# Design review: a minibinder against type II secretion system protein H

The surface covered by this binder combined loops, short stretches of strand and a neighboring helix, with greasy side chains lying beside polar and charged ones. It belonged to type II secretion system protein H from Planctomycetota, and the sequence used may be one domain of that protein.

Target sequence: MILGIAAAMAVPMFSGAADMQVRSAANRIAADIDYAKGLAITHQQSYSLVFSGDSYTIQKADGTSVPNPLTGAISFVVNFSTDSRLSQVSIDSADFDPDSSDTITFDYLGSPYSGETTAPGNSLNSGQITLEAGSFSLTVDVEPVTGYVTIEDTP

Starting design, 82 residues: MKKDLIELRDLLKEIKKDEKNLTREERIKKYQEVREAYRKLIEKHPNPDLIQLRIRIQESYSNGGRIDSAIDYINYLIEEAQ

A model of the two together, with the target as the first chain:
């Protein structure tokens, strides 16, 4: 009788581990996008997030390193494959239009652009980062014009 | 400053007028034009009062019913410039 109750409580934890990791990763990406946008506004400069593999970096738009305020590291790098709390998470795609870039940039007004540029022709038309962990998937959306970040179940 | 504010207001009025007929893609492009006009305005006239205008423009993109709030604020700024 008691074992059945404990087993029922434990099952959601085991089957949800990948789900919890993908949600945590999505929330981290959303927070880091907001941080880069905030850096751009407060420092009156352009800042970029560059996605590569299961990793991304926050940098100035000219490529200059941005420190990680939590770790003190000279470079703000997030790598899911080396983080034991998020090691099941992969970045299936990071796709910013126009030109299907792996990079999003925020200018000093917080406006989003595709690529390492703030040229008007690169104003963001669509921005999506798709994450997977096990059978679970979430998409982080970046709204054109505003740079507002939302998280949705991957269609 | 007044001329630039009127230009920005006219862009927002155009969006309001066409609201029913704009696709999502067309709406995005129109607001990118608004953002560029705002960028030129703030570069010519670095004025803290324009921060509230930026906020209202962003809110109107997210919620079309708020576009009048942005237009009203521009009208206020135009009157202050006189």

All structures and binding outcomes here were computed, and none was measured.

At the start, the binder's second helix supplied most of the interface. Its Arg24 paired with target Glu143, its Ile28 and Tyr31 lay against target Pro144 and Val145, and its Arg35 hydrogen-bonded to target Ser111. Binder Tyr38 and Arg39, with Arg54 from the third helix, gathered around target Leu109.

## Step 1: I42V

Binder Ile42, in the second helix, only grazed target Tyr108 and Leu109. Relative to the starting design, I42V seemed to leave predicted complex formation about the same, and it was not kept. Valine retained just the faint Tyr108 contact, suggesting that the missing methyl group had contributed little.

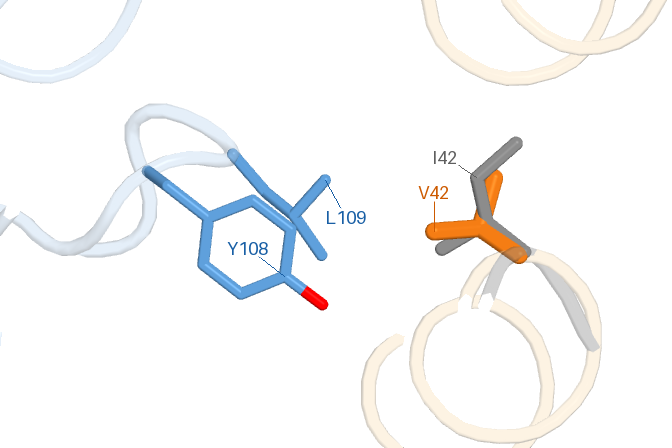
I42V beside target Tyr108 and Leu109, with the old side chain gray, the new one orange and target residues blue. Throughout, dashed lines are the polar contacts of just the one model drawn; some don't hold up in repeat predictions, and the text doesn't count them.

## Step 2: Q32M and S62D

Binder Gln32, in the second helix, touched target Ser123 and hydrogen-bonded to the Leu124 backbone, while binder loop residue Ser62 brushed target Thr146. The variant was predicted to bind far less tightly than the starting design. It could not be placed reliably on the target. Losing the glutamine's hydrogen bond or adding an acid near Thr146 could have been responsible.

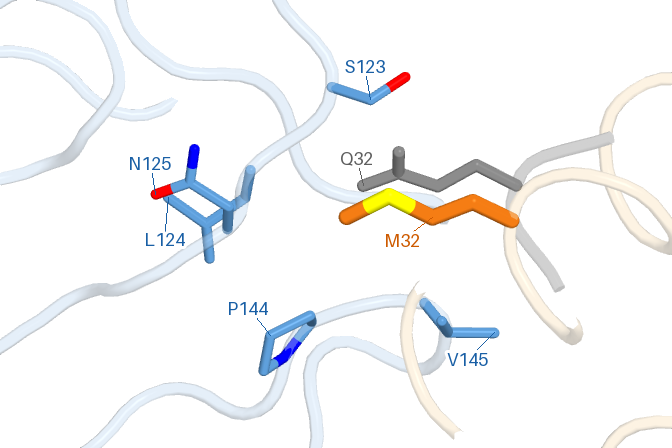
Q32M near target Ser123, Leu124 and Val145.

## Step 3: Q32R, R39E and I42L

Along the binder's second helix, Gln32 met target Ser123 and Leu124, Arg39 rested on target Leu109, and Ile42 skimmed target Tyr108 and Leu109. Together the swaps greatly weakened predicted binding. No dependable model of the complex emerged, so the effects of the two charge changes and the leucine remained unresolved.

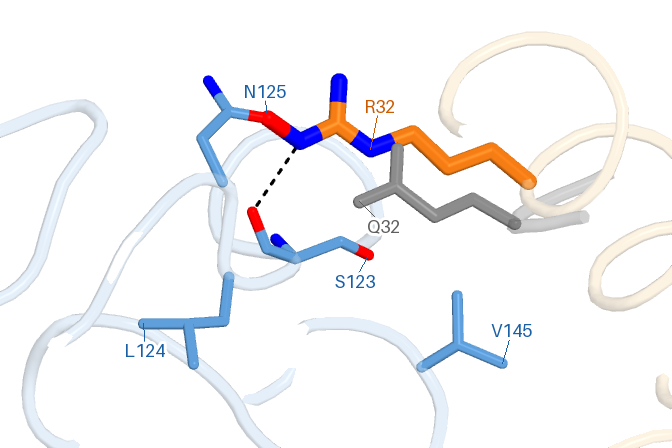
Q32R near target Ser123, Leu124 and Asn125.

## Step 4: R24K

Binder Arg24, in the second helix, formed a salt bridge with target Glu143. The R24K variant was predicted to perform worse than the starting design. Lysine kept the positive charge but made no lasting contact, which suggested that arginine's longer reach and forked, hydrogen-bonding tip mattered.

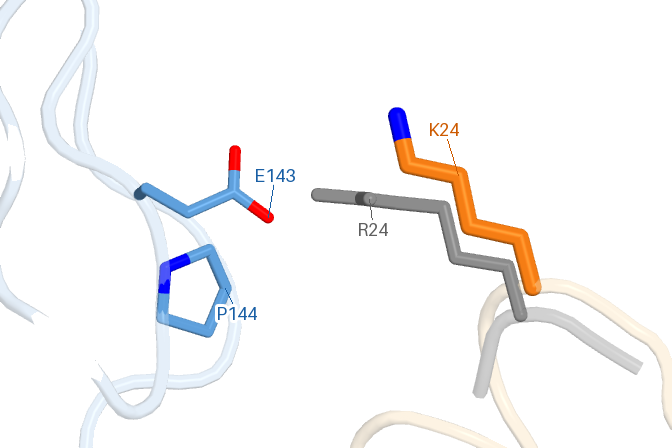
R24K beside target Glu143 and Pro144.

## Step 5: R24H

This swap put histidine in place of the same binder arginine, the partner of target Glu143. Relative to the starting design, R24H seemed to strongly disfavor predicted complex formation. The binder's placement became uncertain. Histidine, short and mostly uncharged at neutral pH, probably could not sustain the salt bridge.

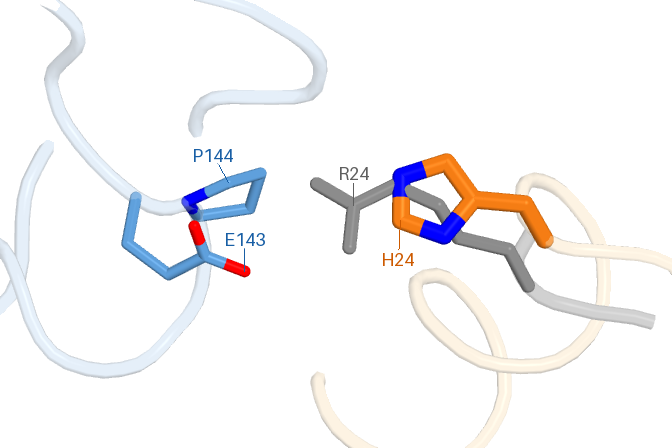
R24H beside target Glu143 and Pro144.

## Step 6: R24Y and Q58R

Binder Arg24 paired with target Glu143, while Gln58, in the binder's third helix, lightly touched target Leu109 and Thr146. The complex was computed to be far less tight than that of the starting design. No trustworthy arrangement was found. Neutral tyrosine could not have replaced the salt bridge, though Q58R may also have contributed.

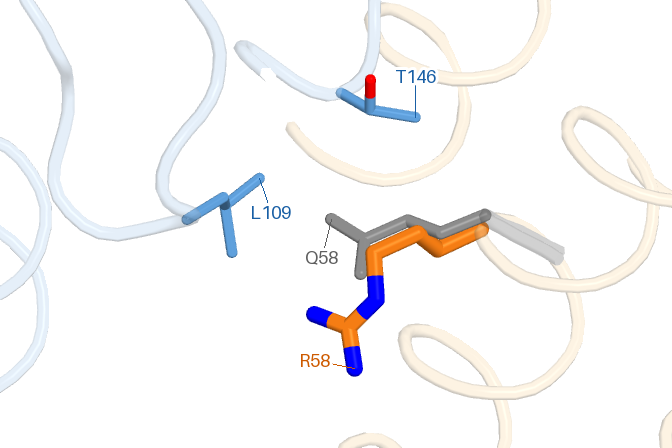
Q58R near target Leu109 and Thr146.

## Step 7: Y61L

Binder loop residue Tyr61 hydrogen-bonded to target Glu143 and lay against Glu143, Val145 and Thr146. Y61L greatly strengthened predicted binding, and the variant became the best design so far.

The binder shifted, with its leucine resting on target Thr146. Binder Arg24 gained a salt bridge to target Asp141, and binder Arg27 gained one to Glu143. Meanwhile binder Tyr31 left target Val145, and binder Gln32 left target Ser123 and Leu124. Despite its own contacts, the bulky tyrosine had probably kept the arginines from fully engaging these acids.

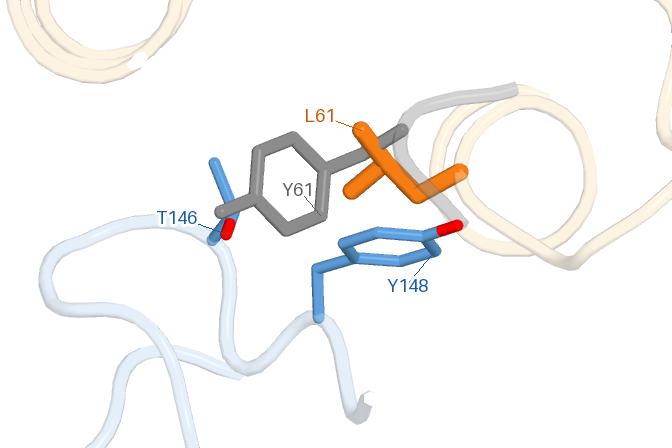
Y61L near target Thr146 and Tyr148, with the old binder laid onto the new pose.

## Step 8: Q58D and L61Y

Binder Gln58 now touched target Ile41 and hydrogen-bonded to the backbone of target Thr146, the residue on which binder Leu61 rested. The variant performed worse in prediction than the best design so far. The binder shifted and recovered several starting contacts: its Tyr61 again bonded to target Glu143, and its Arg24 lost the salt bridges. Binder Asp58 touched Thr146 without the hydrogen bond. This fitted competition between tyrosine and arginine, though Q58D may have shared the cost.

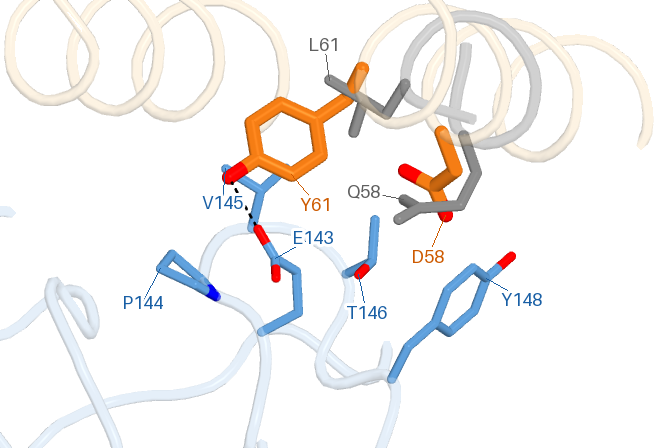
L61Y and Q58D near target Glu143 and Thr146, with the old binder laid onto the new pose.

## Step 9: Q52L and Q58D

In the binder's third helix, Gln52 had no consistent partner, whereas Gln58 engaged target Ile41 and the Thr146 backbone. Relative to the best design so far, the pair was predicted to strongly disfavor complex formation. The model was too uncertain to show contacts. Aspartate's inability to donate a hydrogen bond was one possible cause, but Q52L could not be excluded.

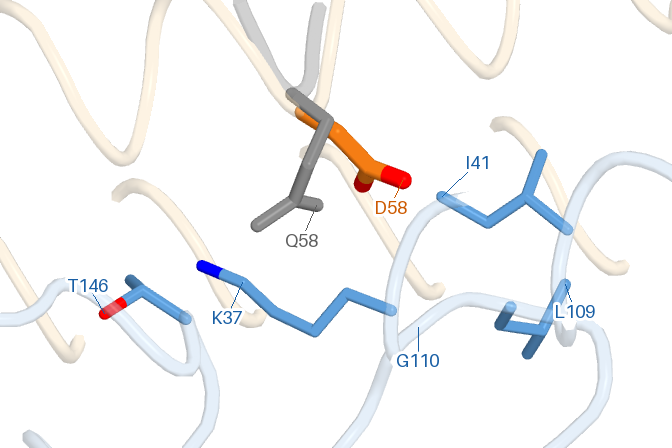
Q58D near target Lys37, Ile41 and Thr146, with the variant laid onto the earlier pose.

## Step 10: R39K, I55L and L61Y

Binder Arg39 contacted target Leu109, Ile55 in the binder's third helix met target Ile41, and binder Leu61 met target Thr146. The variant was expected to bind far less tightly than the best design so far.

In a shifted pose, binder Lys39 gained a salt bridge to target Asp107 and a hydrogen bond to target Tyr113, while binder Leu55 had no stable partner. Binder Tyr61 reclaimed target Glu143, and the salt bridges gained in step 7 disappeared. Those losses plausibly outweighed the lysine's new contacts.

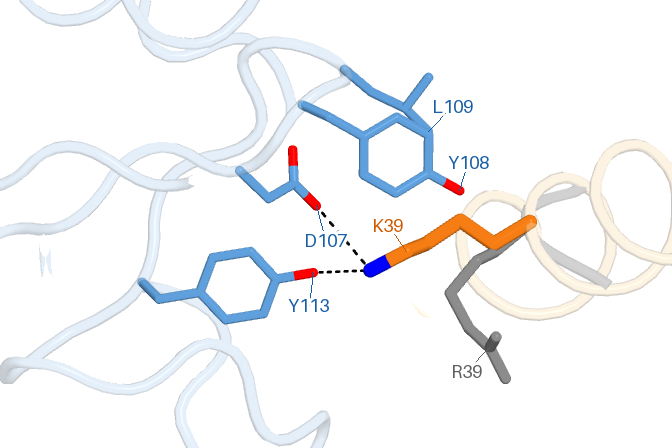
R39K near target Asp107, Leu109 and Tyr113, with the old binder laid onto the new pose.

## Step 11: Q32L, E43D and I55L

Binder Gln32 lay against target Val145, Glu43 in the binder's second helix hydrogen-bonded to target Tyr108, and binder Ile55 touched target Ile41. The swaps strengthened predicted binding, and all three were carried forward.

Each new residue kept its predecessor's partner. Binder Gln58 traded its Ile41 and Thr146 contacts for one with target Lys37. Leucine may have suited the greasy Val145 better than glutamine did, but no swap could be credited individually.

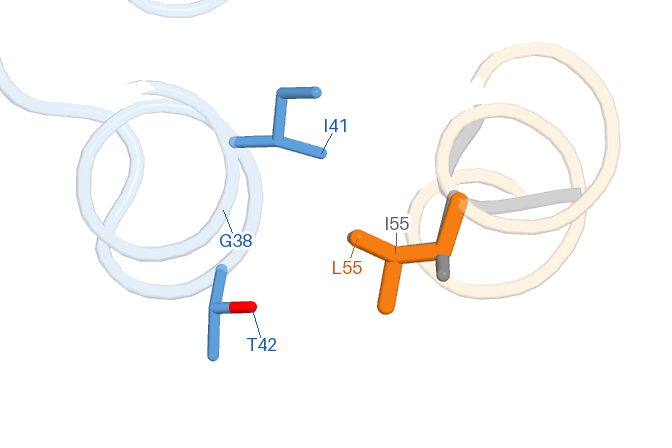
I55L beside target Gly38, Ile41 and Thr42.

## Step 12: R39K and S62G

Binder Arg39 leaned on target Leu109, and binder Ser62 grazed target Tyr148. The variant was predicted to perform better than the best design so far, and took its place. Both contacts persisted, and binder Gln58 regained its hydrogen bond to the target's Thr146 backbone. Glycine may have let the loop settle while lysine's carbon chain still covered Leu109, although neither swap was tested alone.

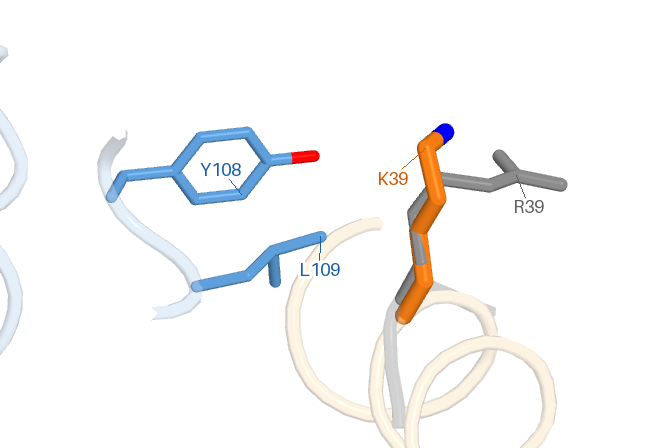
R39K beside target Tyr108 and Leu109.

## Step 13: Y31F, R35Y and L55Y

Binder Tyr31 touched target Thr146, binder Arg35 lay across target Leu109 and hydrogen-bonded to Ser111, and binder Leu55 met target Ile41. Relative to the best design so far, the swaps seemed to strongly disfavor predicted complex formation. No reliable pose remained. Rigid rings at binder positions 35 and 55 may have crowded the interface.

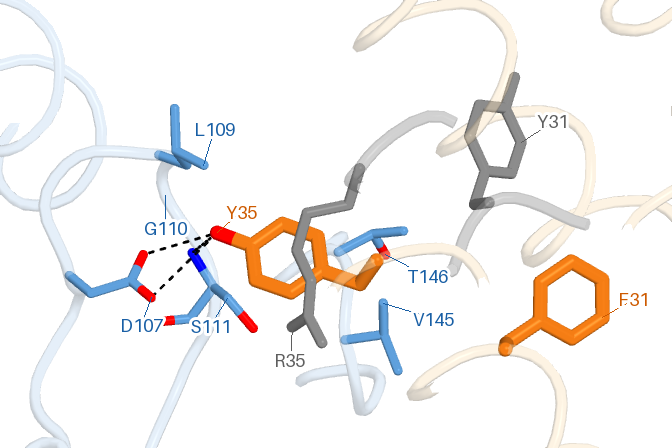
R35Y and Y31F near target Leu109, Ser111 and Thr146.

## Step 14: I28H and G62W

Binder Ile28, in the second helix, covered target Glu143, Pro144 and Val145, while binder Gly62 just reached target Tyr148. The modelled complex was far less tight than that of the best design so far.

The histidine hydrogen-bonded to Glu143, and the tryptophan lay on target Thr146 and Tyr148. However, binder Arg24 lost its salt bridge to target Asp141, and binder Arg27 lost its bridge to Glu143. The new contacts apparently displaced more valuable ones.

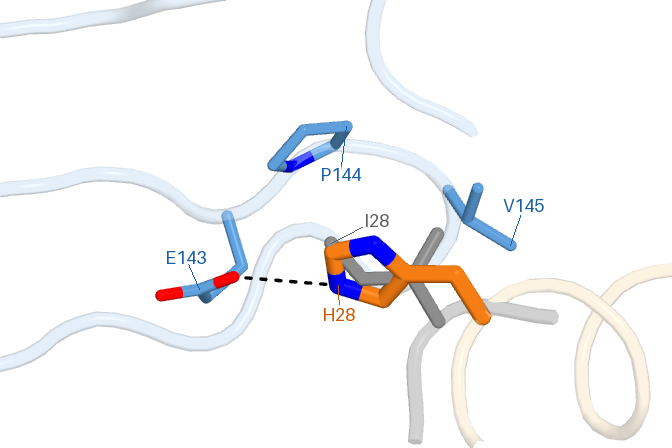
I28H beside target Glu143, Pro144 and Val145.

## Step 15: R35Y, L55F and L61F

Binder Arg35 engaged target Leu109 and Ser111, binder Leu55 touched target Ile41, and binder Leu61 rested on target Thr146 and Tyr148. The three aromatic swaps sharply weakened predicted binding. The binder could not be positioned with confidence, leaving excess bulk and loss of the Ser111 hydrogen bond as possible explanations.

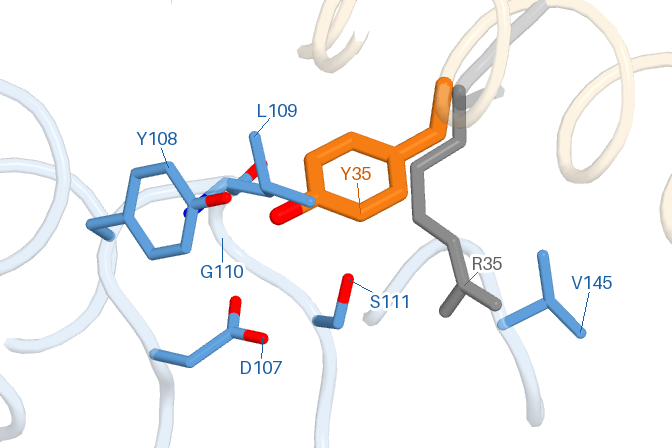
R35Y near target Leu109 and Ser111, with the variant laid onto the earlier pose.

## Step 16: I42V and Q58D

Binder Ile42 skimmed target Gln44, Tyr108 and Leu109, and binder Gln58 hydrogen-bonded to the target's Thr146 backbone. The variant performed far worse in prediction than the best design so far.

The valine settled against Tyr108 and Leu109, and the aspartate paired with target Lys37, but the salt bridges gained in step 7 broke. Since I42V alone had been neutral in the starting design, Q58D was the likelier cause, perhaps by drawing the binder toward Lys37.

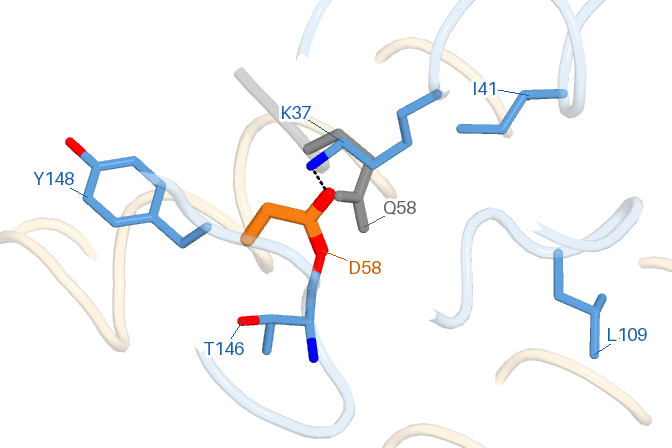
Q58D near target Lys37, Ile41 and Thr146.

## Step 17: R24K, Y31E and R35T

Binder Arg24 bridged target Asp141 and Glu143, binder Tyr31 touched target Thr146, and binder Arg35 engaged target Leu109 and Ser111. Relative to the best design so far, the swaps were computed to strongly disfavor complex formation. No credible placement emerged. R24K had already been costly alone, and adding an acid while removing a positive charge probably suited this acidic surface poorly.

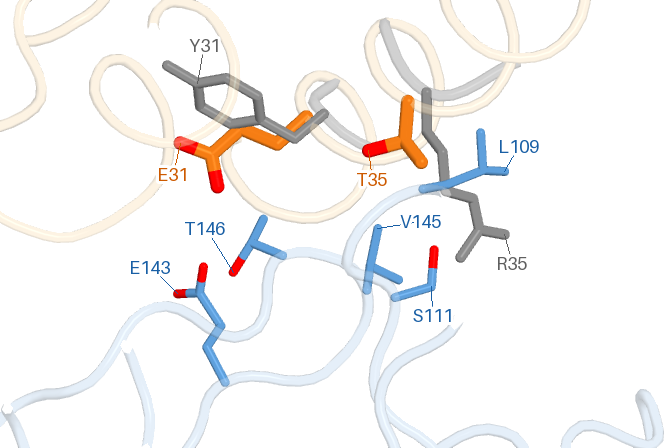
R35T and Y31E near target Ser111, Glu143 and Thr146, with the variant laid onto the earlier pose.

## Step 18: Q58D and L61Y

The pair from step 8 returned in a newer background, where binder Gln58 bonded to the target's Thr146 backbone and binder Leu61 touched target Thr146 and Tyr148. The variant was predicted to bind far less tightly than the best design so far.

The binder shifted, its Asp58 pairing with target Lys37 and its Tyr61 with target Glu143. The salt bridges from step 7 were lost again, and binder Arg54 came close to the like-charged Lys37. Both effects probably contributed.

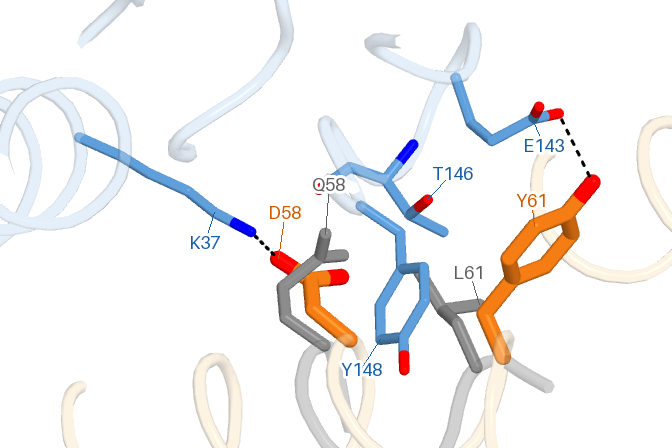
L61Y and Q58D near target Lys37 and Glu143, with the old binder laid onto the new pose.

## Step 19: Y38D and I42V

Binder Tyr38, in the second helix, covered target Leu109, while binder Ile42 brushed target Gln44, Tyr108 and Leu109. The swaps greatly weakened predicted binding. The aspartate scarcely reached Leu109, the valine had no regular partner, and binder Asp43 and Arg54 lost hydrogen bonds to Tyr108 and the Leu109 backbone. Binder Arg35 gained bonds to the target backbone, but these apparently could not offset replacing a ring with a small acid beside a hydrophobic residue.

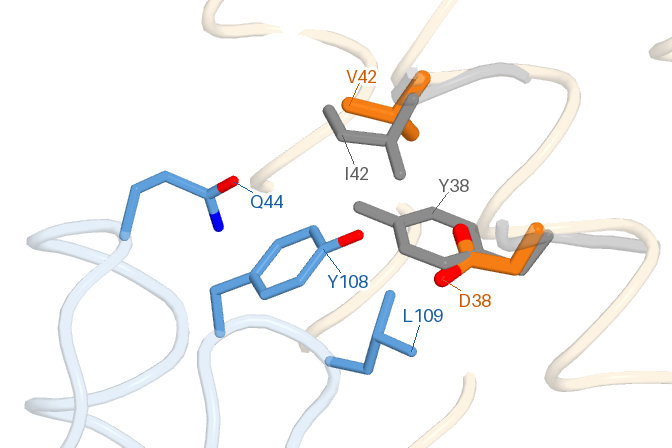
Y38D and I42V near target Gln44, Tyr108 and Leu109.

## The final design and what the target wanted

The design from step 12 was the best overall, carrying Q32L, R39K, E43D, I55L, Y61L and S62G. It was predicted to bind far better than the start, with a confidently modelled interface.

Final sequence: MKKDLIELRDLLKEIKKDEKNLTREERIKKYLEVREAYKKLIDKHPNPDLIQLRLRIQESLGNGGRIDSAIDYINYLIEEAQ

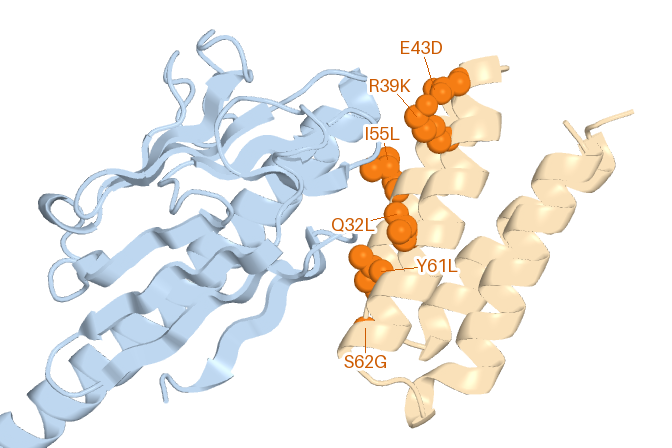
The final complex, with the target pale blue, the binder pale orange and side chains that differ from the start as orange spheres.

The predictions favored arginines at binder positions 24 and 27, facing target Asp141 and Glu143. Even lysine fell short at 24, while the case for 27 rested on contacts alone. Leucine at binder position 61 appeared to give these salt bridges room.

Elsewhere, the favored design covered the target's hydrophobic residues: Pro144 and Val145 with binder Ile28 and Leu32, Leu109 with binder Arg35, Tyr38 and Lys39, and Ile41 with binder Ile51, Arg54 and Leu55. Hydrogen bonds linked binder Arg35 to target Ser111, binder Asp43 to target Tyr108, and binder Arg54 and Gln58 to the target backbone.

On the binder, the predictions disfavored tyrosine at 61 and every replacement tried for Arg24. They also went against acids at 31, 38 or 58 and rings at 28, 35, 55 or 62, though these were tested only alongside other swaps. Above all, they favored preserving the arginine salt bridges over gaining new contacts at their expense.